Designing a minibinder against a Leptotrichia zeta toxin domain-containing protein

The binder covers a surface where helices, strands and loops of the target meet, with aliphatic and aromatic side chains lying among polar and charged ones. The target is a zeta toxin domain-containing protein from Leptotrichia, and the 67-residue minibinder meets it mainly through its first helix.

Target sequence: MENKSFYLFAGVNGVGKTTLFNAINGDMKKSVRINSDEIVREIGKWDSETDQVKAAKIAVGLRNECMEKGNSFNEETTLTGKTILKLIDKVREKNYKLHLFYVGVGSPDISKERIKKRVADGGHHIPDEVVDKRYKESLKNFEKILKKFDNVVVYDNSVRFRTLLQIIDKKVIKIADDLPEWMENTINNNYKVLEVEDFAFVRKETFKNFREI

Starting binder: SWKDLSAFLRAAITFEIFEIMIEAKATKDKKKREKLVDILEKVADYIAGEDEEIYDNINDFIKEIKK

Predicted structure:
Amino acid sequence: MENKSFYLFAGVNGVGKTTLFNAINGDMKKSVRINSDEIVREIGKWDSETDQVKAAKIAVGLRNECMEKGNSFNEETTLTGKTILKLIDKVREKNYKLHLFYVGVGSPDISKERIKKRVADGGHHIPDEVVDKRYKESLKNFEKILKKFDNVVVYDNSVRFRTLLQIIDKKVIKIADDLPEWMENTINNNYKVLEVEDFAFVRKETFKNFREI
Amino acid sequence: SWKDLSAFLRAAITFEIFEIMIEAKATKDKKKREKLVDILEKVADYIAGEDEEIYDNINDFIKEIKK
Repeated sequence: MENKSFYLFAGVNGVGKTTLFNAINGDMKKSVRINSDEIVREIGKWDSETDQVKAAKIAVGLRNECMEKGNSFNEETTLTGKTILKLIDKVREKNYKLHLFYVGVGSPDISKERIKKRVADGGHHIPDEVVDKRYKESLKNFEKILKKFDNVVVYDNSVRFRTLLQIIDKKVIKIADDLPEWMENTINNNYKVLEVEDFAFVRKETFKNFREI
Repeated sequence: SWKDLSAFLRAAITFEIFEIMIEAKATKDKKKREKLVDILEKVADYIAGEDEEIYDNINDFIKEIKK
């Protein structure tokens, strides 16, 4: 891994981003993990706006250091707000290879239910209205940034975790036969280039050897 | 070999392994379950000696599902 890489784990709260990272943590060992929630836990309590601001400043410093040194790094994001969009553009300008793992669910209610369980197990509470707003914005931003990434995997975690889309070096190599509505709406509204039929032949030829494993 | 794959590709395949495990546990079709377990056994053979954590997870899952 000589080329510097940026790995982004994205999706609204409660969809399984952290579970995704934890499952492949070994493959991310050469990548600096930058996670504001982890930083807040290291420096203080969630009850202080000052601690959240301090954690954000620390995260910015770590990002700048990585980009100056050419270190690979990874982050989690809801993919909401303009700061993450600017970060993506900046790492592209610095010639990073960009990798996206996006996890979606069929409705914000699924996210809310999972957040309740996480809170019962000691996780951080997120108000329902914030989840609703982030759900819509996350999908809108996903649509905006999808083509900026070199490698992409999109998952649905509505009922059972499943792969919807794989893109390697900007080439589609897998598309699920039955895309959920949230994925179809996002893609169909903005990117006909991801039409399933156009890439079906490429997927079959590219993945023959993997399927035989 | 498994180690020759990029970190991104290993991650993607790891999650396909999870998908297969979930489907194998959920299905009521015995023939489908046996096919999925056969796939997991082949993947374990491919990974053997190169990633002990995933290898052990696959074999532990296979042992559990055969109970």

All structures and binding outcomes here come from computation, not measurement. Each candidate mutates the baseline, meaning the best binder so far, and is compared with it.

1. E19I replaces a helix 1 glutamate that lies against target Arg162 and hydrogen-bonds to Thr163. Predicted binding improves greatly, and this becomes the baseline. The pose shifts: Ile19 meets target Tyr155, Phe161 and Arg162, while binder Thr14 and Glu16 gain hydrogen bonds to target Asp27 and Thr163, respectively. The aromatic patch probably suits a branched hydrocarbon better than a carboxylate.

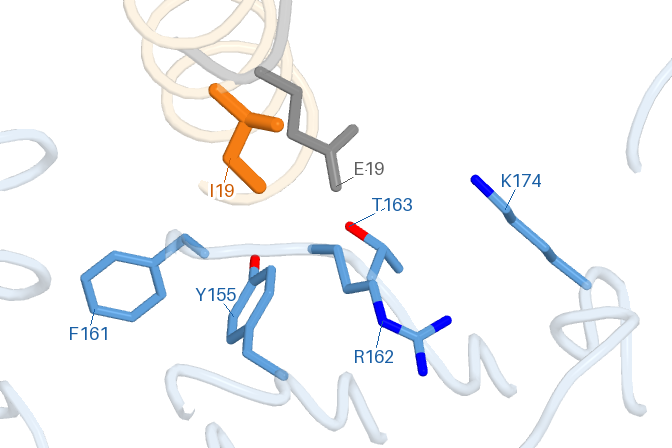
E19I beside target Tyr155, Phe161, Arg162 and Thr163, with the old side chain gray, the new one orange and target residues blue. Here and below, any dashes link polar atoms that lie close in one sampled model; the text follows the consensus of the predictions, so the two can differ.

2. E23I, a turn further along, removes a salt bridge to target Arg160. Checked in silico, it looks like a downgrade. Ile23 only grazes that arginine, and binder Ala26 loses contact with it, suggesting that the negative charge helps secure this end.

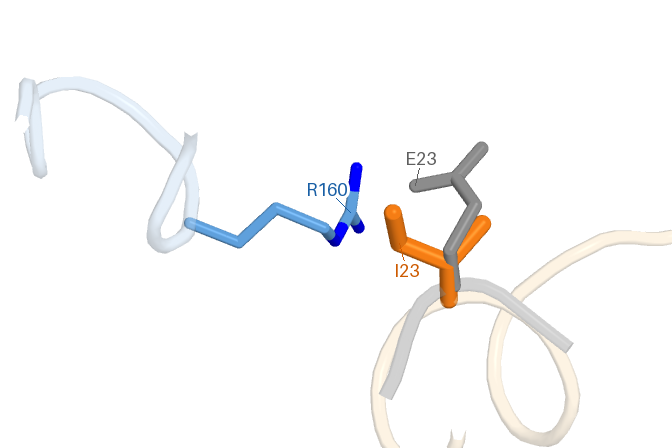
E23I beside target Arg160.

3. F8E replaces a ring early in helix 1 that nestles among target His99, Phe101, Asn151, Val152, Val153 and Ile168. With it installed, the binder is expected to be inferior. The pose is different, with Glu8 against target Lys97. Burying a charge in the original pocket is probably too costly.

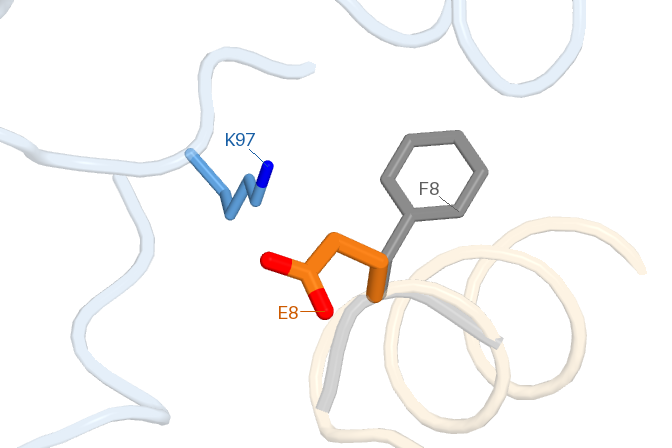
F8E beside target Lys97, with the old binder laid onto the new pose.

4. F15Q changes the mid-helix ring that contacts target Leu20, Ala23, Ile24, Tyr155 and Phe161. Modelled binding falls sharply. In a shifted pose, Gln15 hydrogen-bonds to target Gln166 and the backbone of Val152 and Ile167. These polar links apparently cannot replace the lost hydrophobic packing.

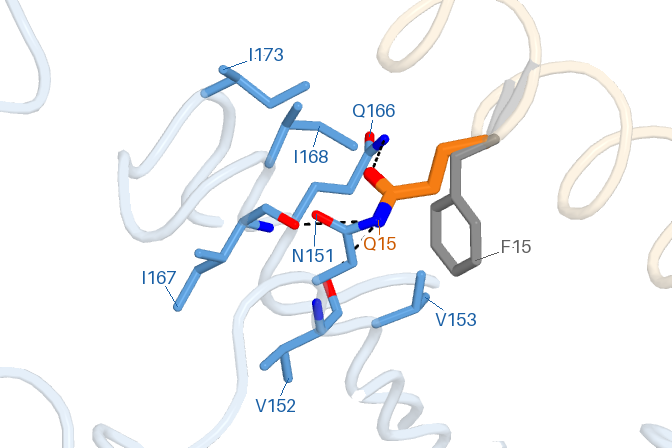
F15Q near target Val152, Gln166 and Ile167, with the old binder laid onto the new pose.

5. I19M, E23Y and Y46W alter the isoleucine on the aromatic patch, the partner of target Arg160, and a helix 2 tyrosine that skims target Asn209 and Phe210. Computationally, this is a large downgrade. Trp46 gains packing and Met19 keeps the aromatic contacts, but Tyr23 meets the arginine without a salt bridge, and binder Ile22 and Ala26 lose touch with it. The lost charge may contribute, though no mutation is isolated.

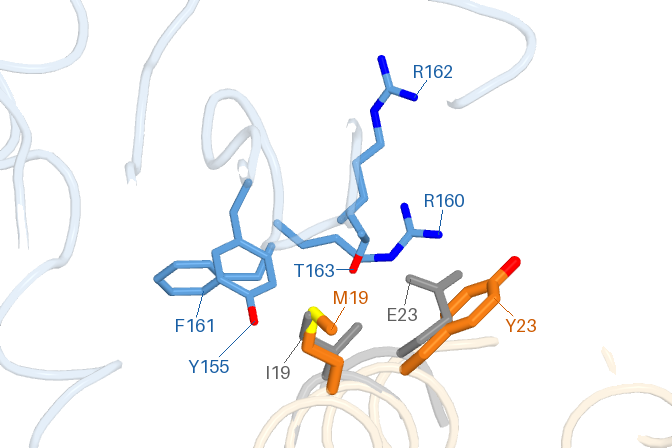
I19M and E23Y beside target Tyr155, Arg160, Phe161 and Arg162.

6. T14Y enlarges a helix 1 residue that touches target Ile24 and hydrogen-bonds to Asp27. The binder is predicted to be weaker. Tyr14 reaches target Ile24 and Asn25, but the hydrogen bond disappears, as does binder Ala11's contact with the aspartate. Threonine's hydroxyl seems better placed.

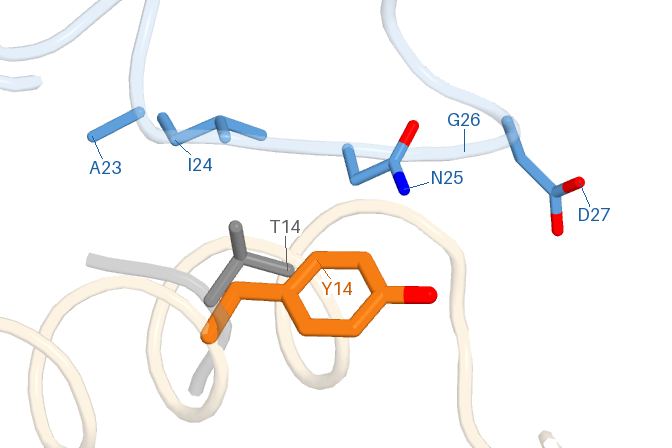
T14Y beside target Ile24, Asn25 and Asp27.

7. I13F puts a ring where a helix 1 isoleucine brushes target Phe207. Predicted binding is about the same, so the baseline stays. Phe13 rests more fully on that residue, and binder Tyr46 gains contact with target Asn209. Extra contact evidently need not bring a benefit.

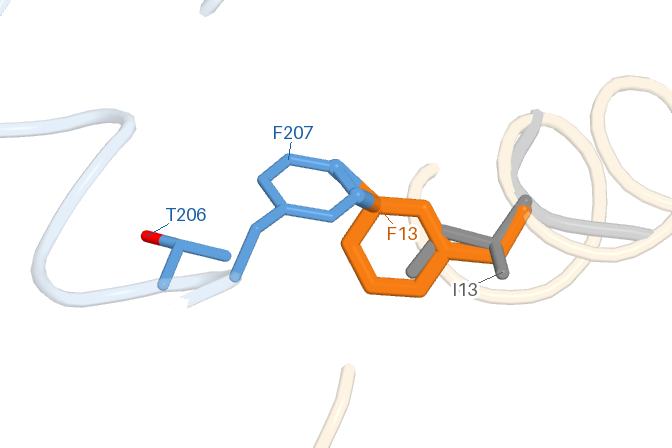
I13F beside target Thr206 and Phe207.

8. L9W, A11H and K42V come together. Binder Leu9 touches target Ile168, Ala11 sits against target Ile24, Asp27 and Phe101, and Lys42 in helix 2 has no consistent partner. In silico, this is a severe downgrade. No reliable binding arrangement emerges. The larger residues at 9 and 11 may crowd the interface, but the effects cannot be separated.

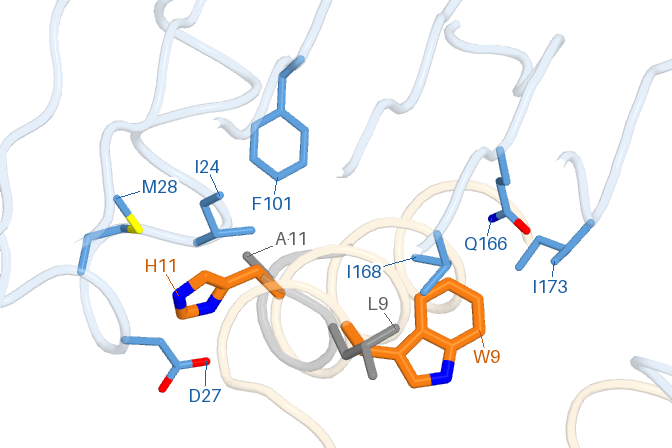
A11H and L9W near target Ile24, Asp27, Phe101 and Ile168.

9. A7T, E23D and V43A change an alanine that lightly contacts target Glu2, Tyr7, Asp27 and Met28, the glutamate paired with target Arg160, and a helix 2 valine on target Phe210. The binder is predicted to be superior, and all three join the baseline. Thr7 hydrogen-bonds to target Glu2 and leans on its Tyr7, while Asp23 and Ala43 keep their predecessors' partners. The new hydrogen bonding is a plausible cause, though A7T is not tested alone.

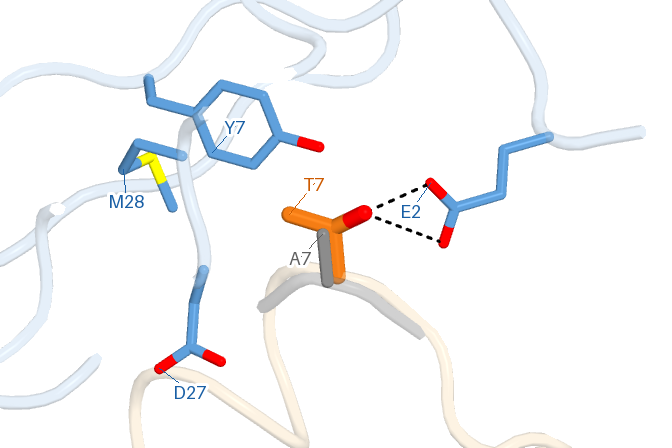
A7T beside target Glu2, Tyr7, Asp27 and Met28.

10. R10M replaces a helix 1 arginine now only marginally in contact with target Asp27. Computed binding is reduced. Met10 is equally marginal, so contacts do not explain the result, although longer-range attraction to the aspartate may be lost.

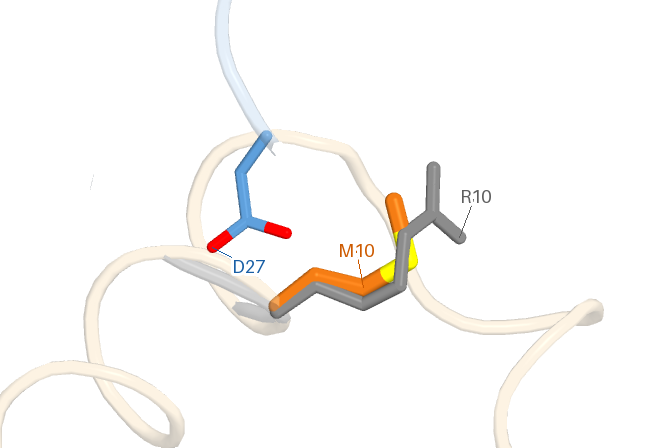
R10M beside target Asp27.

11. D4K reverses a charge in the binder's opening loop, at a position without lasting target contact. In the model it looks like a wash and is not kept. Lys4 also finds no partner, which probably explains the tolerance. A salt bridge appears between binder Glu53 and target Lys29 without evident benefit.

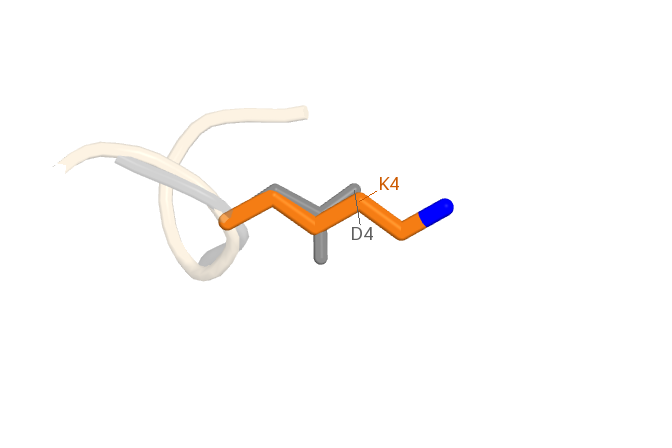
D4K, with no target residue close enough to draw.

12. T7H, F8W and F15L replace the threonine bonded to target Glu2, the ring in the target's Phe101 pocket, and the ring between target Leu20 and Tyr155. A far inferior binder is predicted. It cannot be placed with confidence. Tryptophan may overfill one site while leucine underfills the other, but individual blame is uncertain.

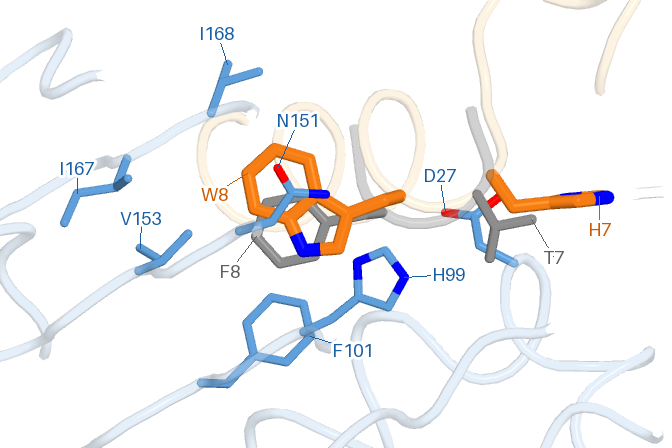
F8W and T7H near target Asp27, His99, Phe101 and Ile168.

13. F8L, T14L and F15L put leucine in place of the same two rings and the threonine bonded to target Asp27. Predicted binding drops steeply. Again there is no dependable pose, which suggests that hydrophobicity without matching shape or hydrogen bonding is insufficient.

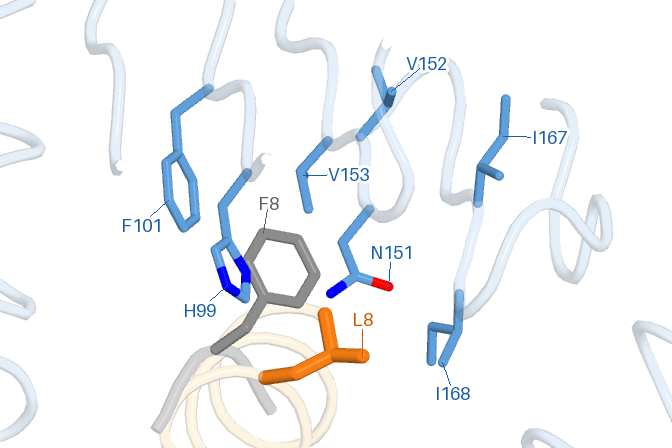
F8L, from the triple mutant, near target His99, Phe101, Val153 and Ile168.

14. F8L alone changes only the ring that spans the target pocket from His99 to Ile168. The computed result is a major downgrade. Leu8 retains target His99, Phe101 and Asn151 but loses Val152, Val153 and Ile168. Binder Ala11 also leaves target Phe101, and Glu16 loses its hydrogen bond to target Gln166. Leucine is probably too small to fill the pocket.

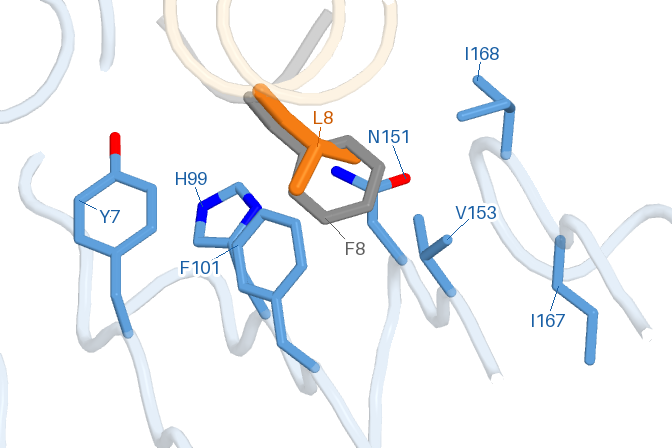
F8L alone, near target Tyr7, His99, Phe101 and Asn151.

15. F15Y, E16T and K42M add a hydroxyl to the ring beside target Leu20, shorten a glutamate that engages target Thr163, Gln166 and Arg211, and replace the unpartnered helix 2 lysine. The binder is expected to be much weaker. No trustworthy pose is found. Burying the hydroxyl or losing the polar network could each contribute.

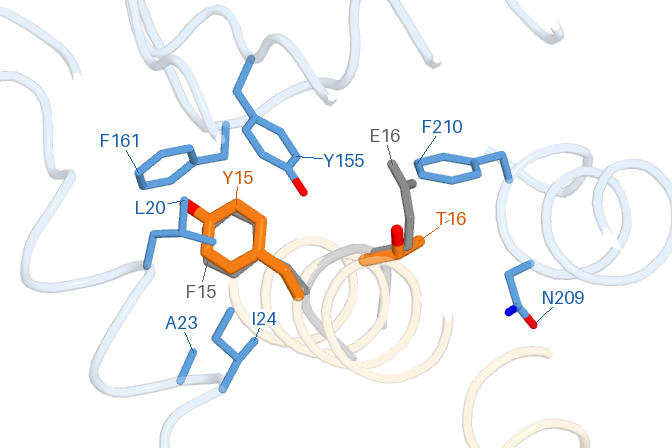
F15Y and E16T near target Leu20, Ile24, Tyr155, Phe161 and Phe210.

The best design overall is candidate 9, carrying A7T, E19I, E23D and V43A. It is predicted to bind far better than the start, with a confidently modelled interface.

Final binder: SWKDLSTFLRAAITFEIFIIMIDAKATKDKKKREKLVDILEKAADYIAGEDEEIYDNINDFIKEIKK

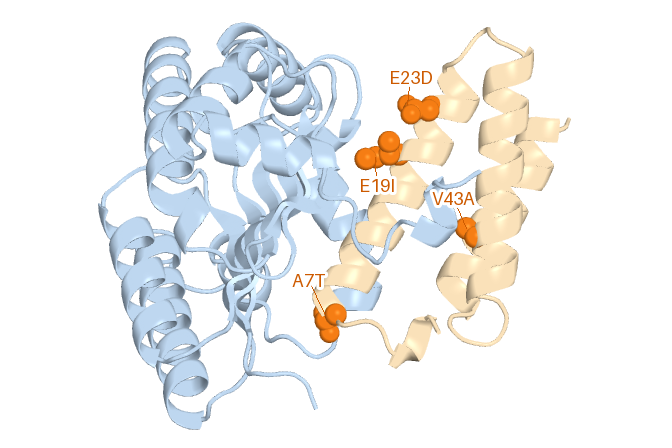
The final complex, with the target pale blue, the binder pale orange and side chains that differ from the start as orange spheres.

The predictions favor a helix anchored by Phe8, in the pocket around target Phe101 and Val153, and Phe15, among target Leu20, Ile24 and Tyr155. They also favor hydrophobic isoleucine at binder position 19, against target Tyr155 and Phe161.

Around this core, the preferred binder has an acid at 23 for target Arg160, threonine at 14 for target Asp27, and arginine at 10. Binder Thr7, a small Ala11 and an acidic Glu16 also appear suitable, though that evidence comes from combined mutations. The changes to avoid are polar replacements for either anchor, a smaller side chain at 8, a bulky ring at 14, and loss of charge at 10 or 23.